# Fitting a nanobody to an SRPBCC family protein

An arginine stands out on one face of this SRPBCC family protein from Actinomycetes, a positive charge among valines, leucines and a tyrosine. The nanobody followed here was modelled against that face. Every structure and binding outcome below came from a prediction model, and none was measured.

Target sequence: MSSPRGMIVVVETWTLAEIDAAVRASWGPDTSFATTDYMARAPGKPSRGQCGTTALVVQDLLGGDLMVADVAYEGQVEGVHYWNLMPDGSEVDLTRDQFAPGESLVNQRRVLVGRDPSSAGEQPFQVLRTRVAAALGPQ

Starting nanobody: QVQLVESGGGLVQPGRSLRLSCAASGYNVSDYSNAWYRQAPGKQRELVASIYNDGSTNYADSVKGRFTISRDNGKNTVYLQMNSLKPEDTAVYYCNVREMFYWGQGTQVTVSS

Backbone model:
């Protein structure tokens, strides 16, 4: 968004590129809901295990719904993958690079109920959201 | 409003049994994929057992043969039957529904002589 020569008061939103850079700089073991076994299958990927918290941050910043799929490996469901359905109908997946060879997504569907801020188990999302806010700066 | 409430934890001796309950409201448990996770202090969460919407199940190797996940559609509740408990099973146990993205308070299981 740019201003011509006149002064315009603009309420800015963050671009997907800015959010992507901020989440990638902010990921850590404390920003993941993933299990030990899921993490171990792709240990060199910073995005591994970050899909749930990242999708929640994107939803918090840009709105829309969450999507979920099962992660299948050798005929077994061994994890879950979350990503975003934006209000304009486009899909956004900032952790698509998390998968090990041979993993695939099955049974893709919309998440019915999003996060609950009163939940005692919400801390990994709140850690990531706080770091992302610091990385993005003031609106 | 969707809620998941875990109960049935406690302090038990090794070799004994407990049954955990996850009472759901606001949706039908038969329509979704349910799981039990556990987390010991200072450790990452572990998947313990899953029951998928088609009724199939999956278990962590450390609990196979000892734990059974099930559901009762009439009571809208998911269970974890835990037999032959070991000190290594000590943790807070959480139920989760894959199509719902939140975590409850959990229920403490302590296995100690």
């Amino acid at each position: 968004m740019s201003s011509p020569r006149g002064m315009i008061v603009v309420v800015e939103t963050w671009t997907l590129a800015e959010i992507d850079a901020a989440v990638r700089a902010s990921w850590g073991p404390d920003t993941s809901f993933a299990t030990t076994d899921y993490m171990a299958r792709a240990p060199g990927k910073p995005s591994r295990g970050q899909c749930g918290t990242t999708a929640l941050v994107v939803q918090d910043l840009l709105g829309g719904d969450l999507m979920v799929a099962d992660v299948a490996y050798e005929g077994q469901v061994e994890g879950v993958h979350y990503w975003n359905l934006m209000p304009d109908g486009s899909e956004v997946d900032l952790t698509r690079d998390q998968f090990a060879p041979g993993e695939s997504l099955v049974n893709q569907r919309r998440v019915l109920v999003g996060r609950d801020p009163s939940s005692a188990g919400e801390q990994p999302f709140q850690v990531l959201r706080t770091r992302v806010a610091a990385a993005l700066g003031p609106q | 409003q969707v809620q998941l409430v875990e109960s049935g934890g406690g302090l038990v001796q090794p070799g004994r049994s407990l049954r955990l309950s996850c009472a759901a409201s606001g949706y039908n448990v038969s329509d979704y994929s349910n799981a039990w996770y556990r987390q010991a202090p200072g450790k990452q969460r572990e998947l313990v057992a899953s029951i998928y919407n088609d009724g199939s199940t999956n278990y962590a190797d450390s609990v196979k043969g000892r734990f059974t996940i099930s559901r009762d559609n009439g009571k809208n509740t998911v269970y974890l039957q835990m037999n032959s408990l070991k000190p290594e099973d000590t943790a807070v146990y959480y139920c989760n529904v894959r199509e719902m993205f939140y975590w409850g308070q959990g229920t403490q299981v302590t296995v100690s002589s």

Numbering is sequential along each chain, not by an antibody scheme. Mutated residues belong to the binder, and the residues they touch belong to the target.

## CDR3 and the Arg109 loop

The first mutant was Glu99Trp, in CDR3. Glu99 had formed a salt bridge with Arg109 and a backbone hydrogen bond with Leu112. Predicted binding was far weaker, and no reliable complex emerged. Tryptophan cannot balance the arginine's charge, and its bulk may have compounded the loss.

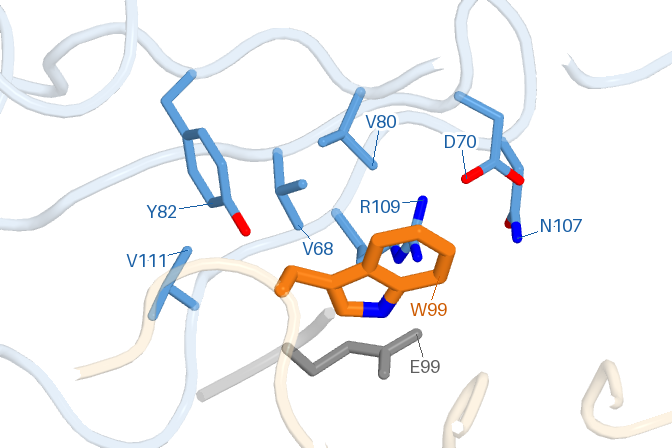
Glu99Trp overlaid on the earlier pose near Arg109, with the old side chain gray, the new one orange and target residues blue. In every panel, a dashed line is a polar contact in that particular model; the description keeps to bonds found in a majority of the models.

Tyr52Trp/Asn58Lys/Glu99Thr/Phe101Asn spanned two loops. In CDR2, Tyr52 had packed against Val77 and hydrogen-bonded to its backbone, while Asn58 grazed it. Glu99 had held Arg109, and Phe101 had filled a pocket lined by Phe33, Gly52, Leu56 and Tyr82. The combination was predicted to be strongly deleterious, with no dependable pose. Losing both the charge pair and the hydrophobic filling could explain this.

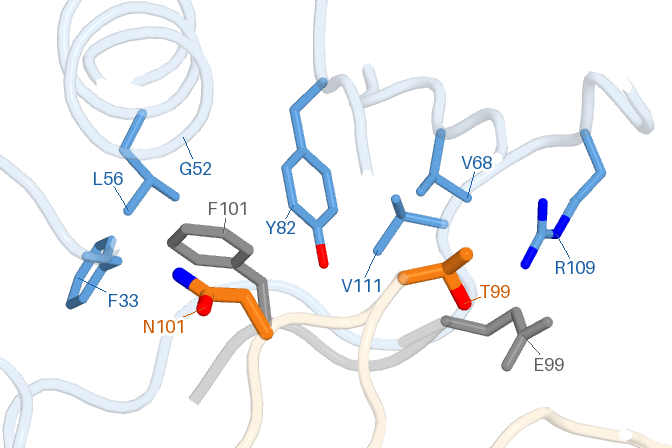
Glu99Thr and Phe101Asn overlaid on the earlier pose near Arg109, Leu56 and Tyr82.

Asp54Ser/Met100Leu changed a CDR2 residue with no steady contact and a CDR3 residue resting on Val113. It was predicted to be neutral and was not kept. The pose shifted, but Leu100 still met Val113, suggesting that either hydrophobic side chain could serve there.

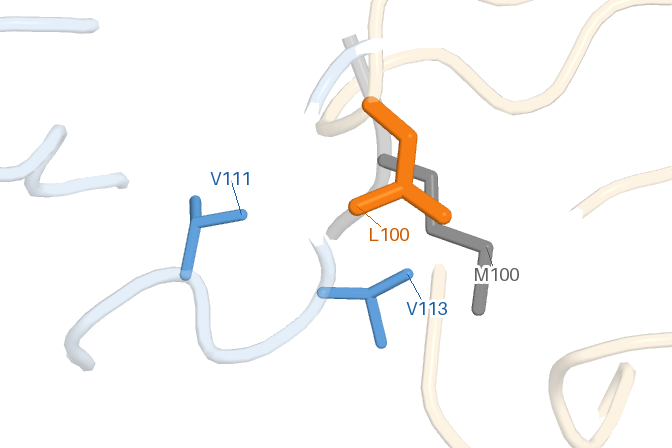
Met100Leu beside Val111 and Val113.

Glu99Tyr replaced the partner of Arg109 on its own. This mutant was predicted to bind much worse and had no trustworthy pose. A ring can stack against arginine, but here that apparently could not substitute for a negative charge.

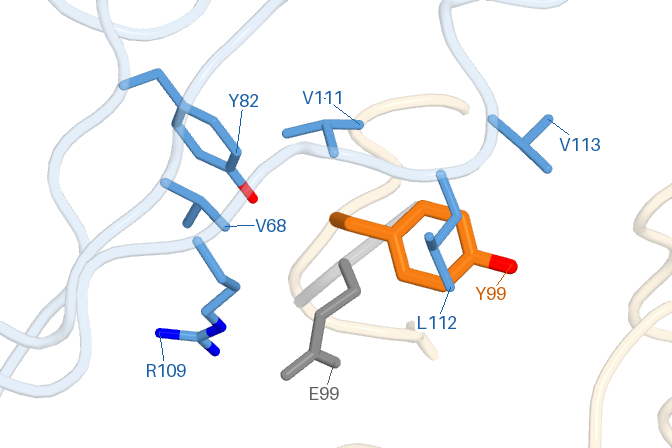
Glu99Tyr overlaid on the earlier pose near Tyr82, Arg109 and Leu112.

## The pocket beside Tyr82

In Asp31Ser/Asp54Ser/Arg98Ile/Phe101Met, neither aspartate had made steady contact. Arg98 had lain against Val80 with a backbone hydrogen bond to Tyr82, and Phe101 had occupied the pocket. The set was predicted to strengthen binding greatly and became the best design so far.

Ile98 preserved the arginine's contacts, and the serines made no lasting ones. Met101 kept Gly52, Leu56 and Tyr82 and reached Val111 and Gly114, while binder Tyr102 gained a hydrogen bond to target Ser118. Removing a positive charge near Arg109 may have helped, though this mutant could not separate the contributions.

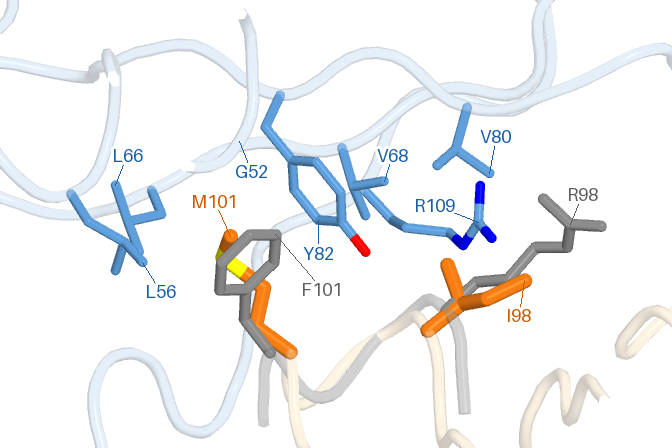
Phe101Met and Arg98Ile among Leu56, Val80, Tyr82 and Arg109.

Met101Phe put the ring back where methionine had touched Gly52, Leu56, Tyr82, Val111 and Gly114. Predicted binding was weaker. Phenylalanine reached Phe33 and Leu66 but not Val111 or Gly114, and binder Tyr102 lost its bond to Ser118. Methionine therefore accounted for some of the earlier gain, perhaps because a flexible chain let CDR3 settle better.

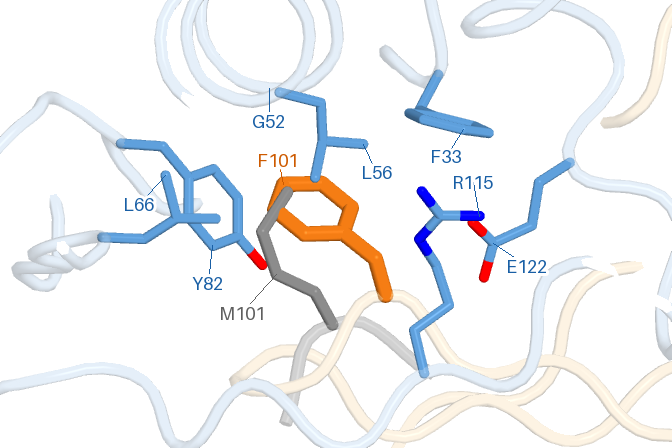
Met101Phe among Phe33, Leu56, Leu66 and Tyr82.

Tyr52Ala/Met101Ser shrank the residue covering Val77 and the one filling the pocket. The mutant was far inferior by the score, and the model could not place it reliably. Both small side chains probably left hydrophobic target surface uncovered.

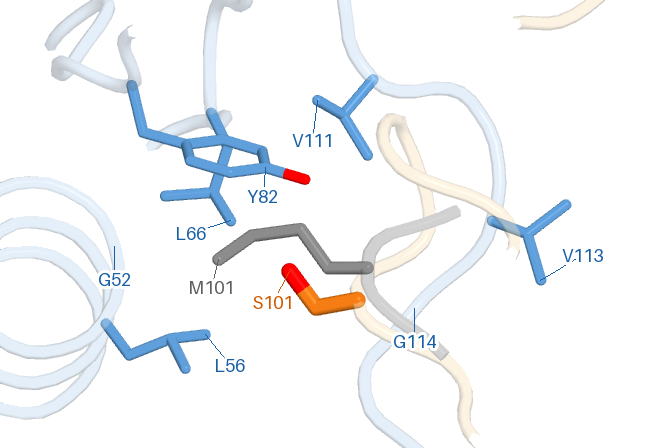
Met101Ser near Leu56, Tyr82 and Val111.

## From Val77 across to Ser119

Tyr32Asp/Tyr52Val/Ile98Val/Tyr102Met altered all three CDRs. Tyr32 had touched Leu112, Tyr52 Val77, and Ile98 Val80 and Tyr82. Tyr102 had lain along Asp116, Ser118 and Ser119. Binding was predicted to weaken sharply, and no credible pose remained. Losing so much aromatic surface was a plausible cause, but no single mutation could be blamed.

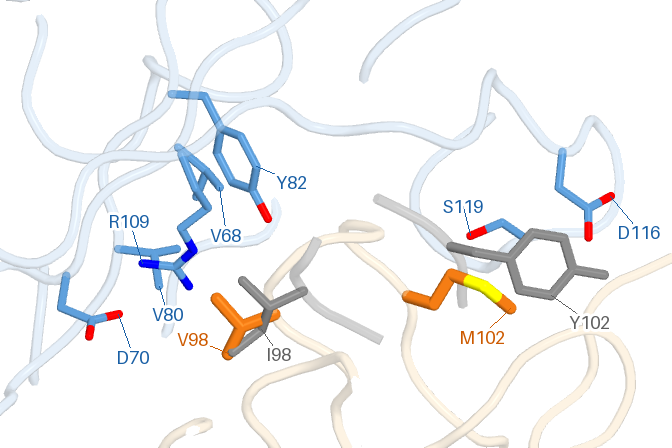
Ile98Val and Tyr102Met with Val80, Tyr82, Asp116 and Ser119.

Tyr32Asn/Tyr52Arg/Glu99Lys/Tyr102Trp replaced the same tyrosines, on Leu112, Val77 and the Asp116 loop, along with the glutamate paired to Arg109. It was predicted to bind far worse, without a settled complex. Lysine would turn the salt bridge into repulsion, although the other mutations may also have mattered.

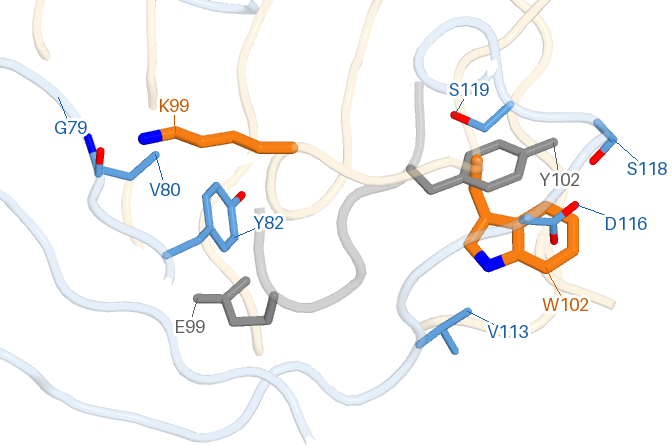
Tyr102Trp and Glu99Lys overlaid on the earlier pose with Tyr82, Asp116 and Ser118.

Ile98Gly/Met100Ser changed the neighbours of Glu99, which had packed on Val80 and on Leu112 and Val113, respectively. The pair was predicted to be highly deleterious, and its placement was uncertain. It removed hydrophobic side chains, and glycine may also have loosened the loop.

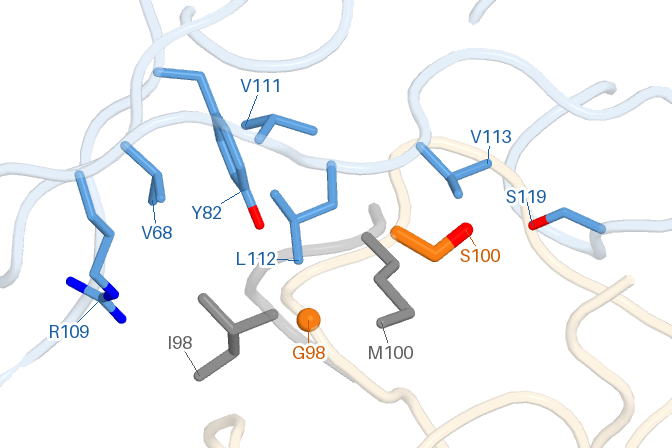
Ile98Gly and Met100Ser overlaid on the earlier pose near Tyr82, Leu112 and Val113.

## CDR1 and the Val77 strand

Val29Phe enlarged a CDR1 residue that had no steady contact with the target. It was predicted to be beneficial and was carried forward. Phe29 made no lasting contact either, but the pose moved: binder Tyr27 reached Val113, and binder Tyr32 traded packing on Leu112 for packing on Val111 and a hydrogen bond to the Leu112 backbone. The effect was presumably indirect, perhaps through reshaping CDR1.

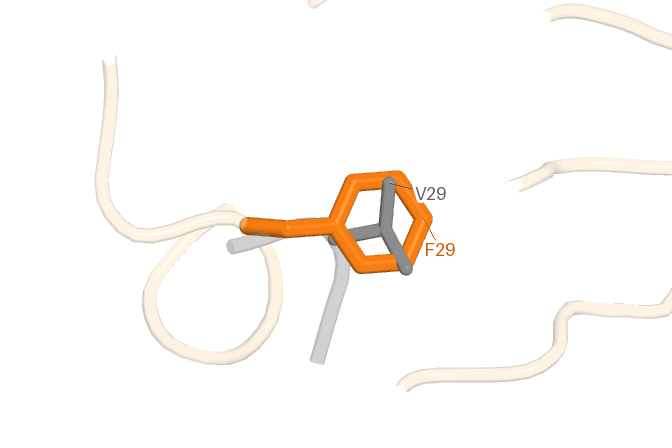
Val29Phe, with the old binder overlaid on the new pose and no target residue near enough to draw.

Tyr52Ile/Ile98Trp moved bulk from CDR2 to CDR3. Tyr52 had been covering Val77 and Val80, while Ile98 touched Val80 and bonded to Tyr82 through its backbone. The mutant was superior by the score and became the best design so far.

Trp98 kept that bond and spread across Val77, Gly79 and Val80, while Ile52 stayed on Val77. Glycine has no side chain, so it probably left room for the flat indole ring. The pose shifted again, returning binder Tyr32 to packing on Leu112 and bringing framework residues Gln44 and Arg45 to target Pro29 and Ala120.

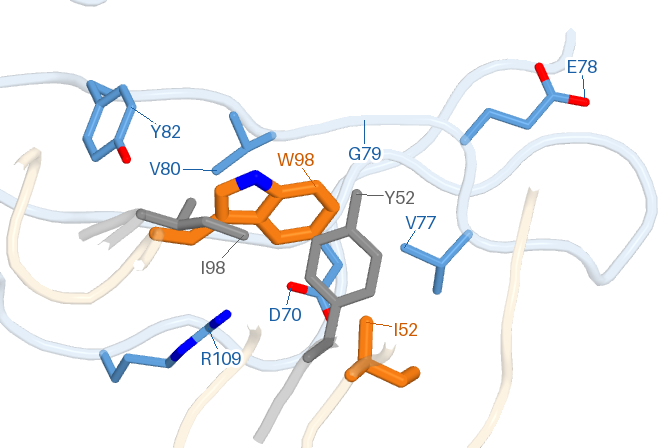
Ile98Trp and Tyr52Ile along Val77, Gly79 and Val80.

Trp98Ile took the indole off those strand residues while retaining Ile52. Predicted binding was much weaker. Ile98 held only Val80 and the bond to Tyr82, and binder Ile52 and Asn58 both lost their packing on Val77. With isoleucine at 52, the large ring appeared necessary to keep this side of the interface closed.

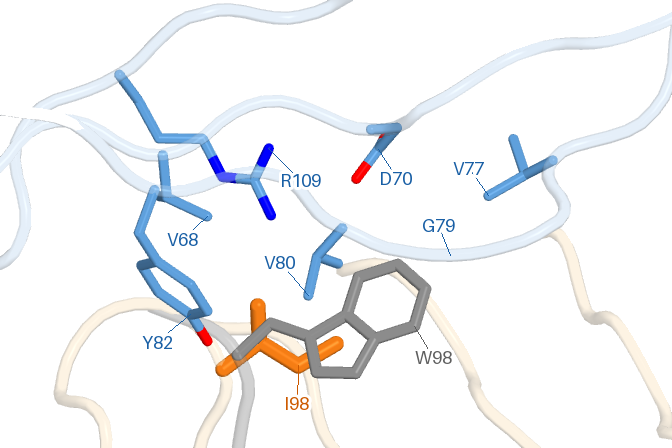
Trp98Ile beside Val77, Gly79, Val80 and Tyr82.

## The loop from Leu112 to Ser119

Tyr102Gln replaced a ring that had packed on Asp116 and Ser119 and hydrogen-bonded to Ser118. It was predicted to weaken binding substantially. Glutamine retained only Asp116, and the framework contacts of Gln44 with Pro29 and Arg45 with Ala120 disappeared. Polarity alone seemed insufficient without tyrosine's shape and reach.

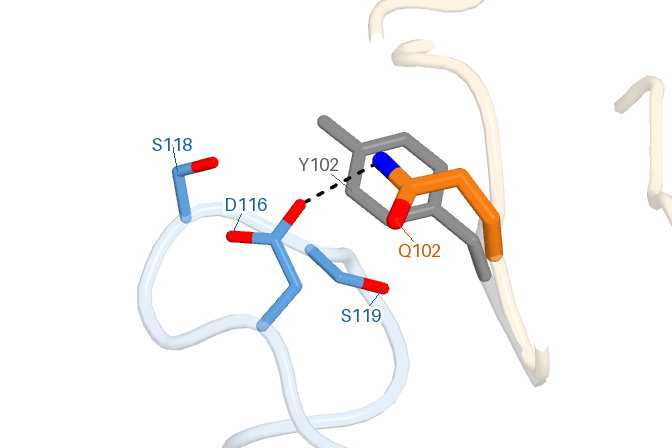
Tyr102Gln beside Asp116, Ser118 and Ser119.

Tyr102Pro changed the same partner of Asp116, Ser118 and Ser119. This mutant was far inferior by the score and yielded no convincing complex. Proline lacks both the aromatic face and the hydroxyl, and may have distorted the backbone as well.

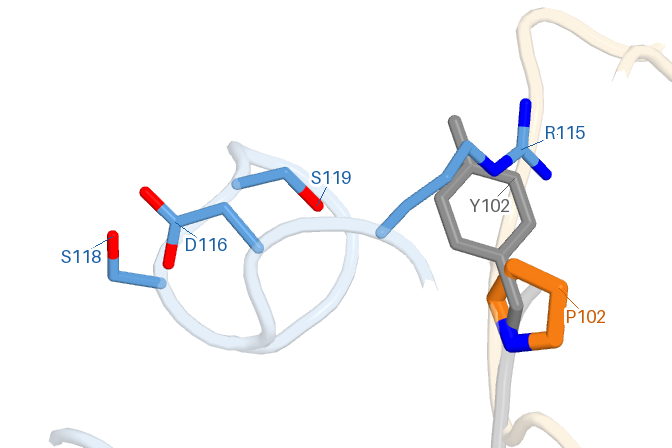
Tyr102Pro near Arg115, Asp116, Ser118 and Ser119.

Ile52Phe/Met100Leu altered the residue on Val77 and the one packing on Leu112 and Val113, whose backbone also bonded to Gly114. The pair was predicted to bind much worse, with no reliable pose. Leucine at 100 had been tolerated earlier, so suspicion fell on Phe52 crowding binder Trp98. The surroundings had since changed, however, and leucine could not be cleared.

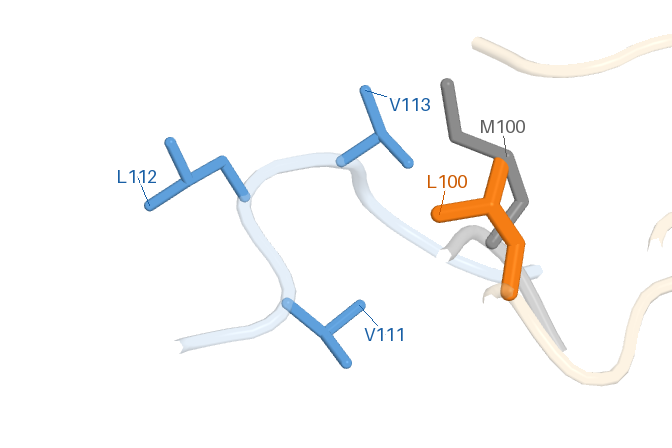
Met100Leu beside Val111, Leu112 and Val113.

Tyr32Glu put an acid where the CDR1 ring had rested on Leu112. It was predicted to be strongly deleterious. Glu32 scarcely reached the leucine, and binder Gln44 and Asn58 lost their packing on Pro29 and Val77. A charged side chain was probably a poor cover for this nonpolar spot.

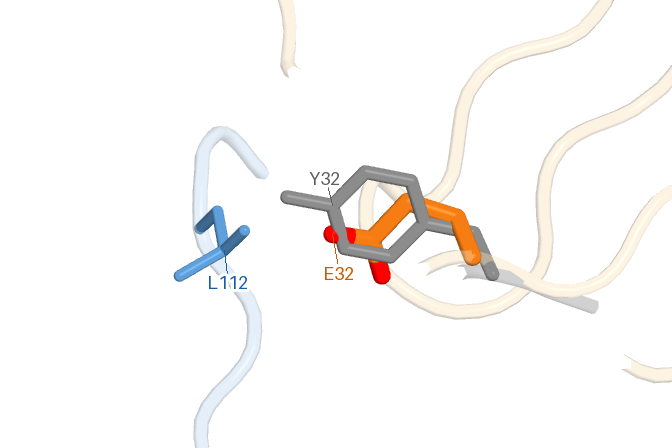
Tyr32Glu beside Leu112.

Tyr102Asn put a short amide in place of the ring lying along Asp116, Ser118 and Ser119. Predicted binding was far weaker. Like glutamine, asparagine kept only Asp116, and the same framework contacts were lost. New hydrogen bonds from CDR2 did not compensate, again suggesting that tyrosine helped seat the whole nanobody.

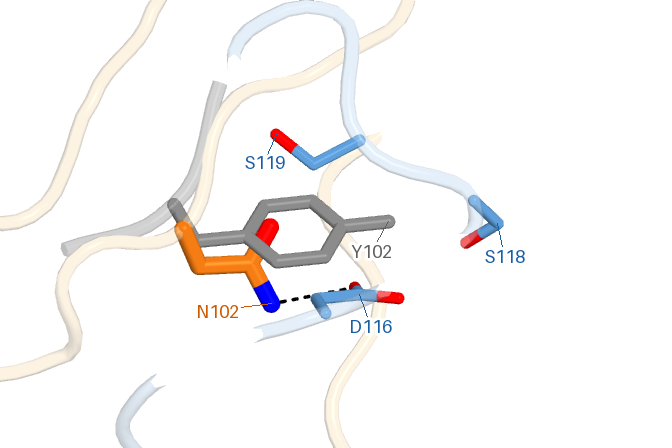
Tyr102Asn beside Asp116, Ser118 and Ser119.

## What the target wants

The best design overall carried Val29Phe/Asp31Ser/Tyr52Ile/Asp54Ser/Arg98Trp/Phe101Met. It was predicted to bind far better than the starting nanobody, and its interface was modelled with confidence.

Final nanobody: QVQLVESGGGLVQPGRSLRLSCAASGYNFSSYSNAWYRQAPGKQRELVASIINSGSTNYADSVKGRFTISRDNGKNTVYLQMNSLKPEDTAVYYCNVWEMMYWGQGTQVTVSS

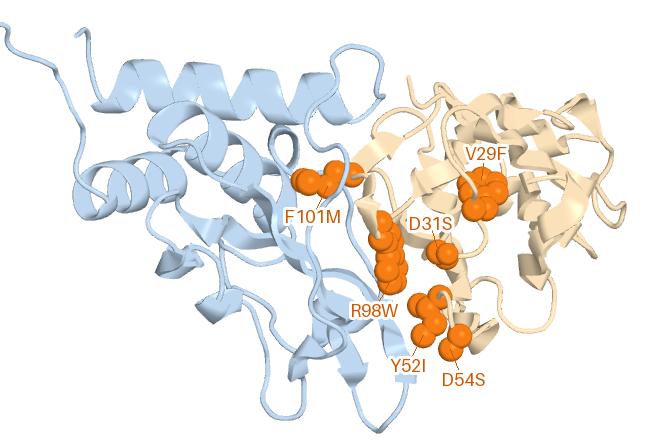
The final complex, with the target pale blue, the binder pale orange and side chains differing from the start as orange spheres.

The predictions favored an interface carried by binder positions 98 to 102, each with its own chemistry. They preferred tryptophan at 98 over target Val77, Gly79 and Val80, glutamate at 99 against Arg109, and a hydrophobic chain at 100 on Leu112 and Val113. Flexible methionine suited 101 better than phenylalanine in the pocket by Leu56 and Tyr82, and tyrosine suited 102 along the Asp116 loop.

Around that core, they favored binder Tyr32 on Leu112, Ile52 when paired with Trp98, and Phe29 as apparently indirect support. The framework added contacts near target Thr35 and Ala120, though it was never mutated. The models argued against removing the charge at 99, replacing the ring at 102 with an amide or proline, placing an acid at 32 and, less certainly because other mutations came along, using small or polar residues on the hydrophobic patches.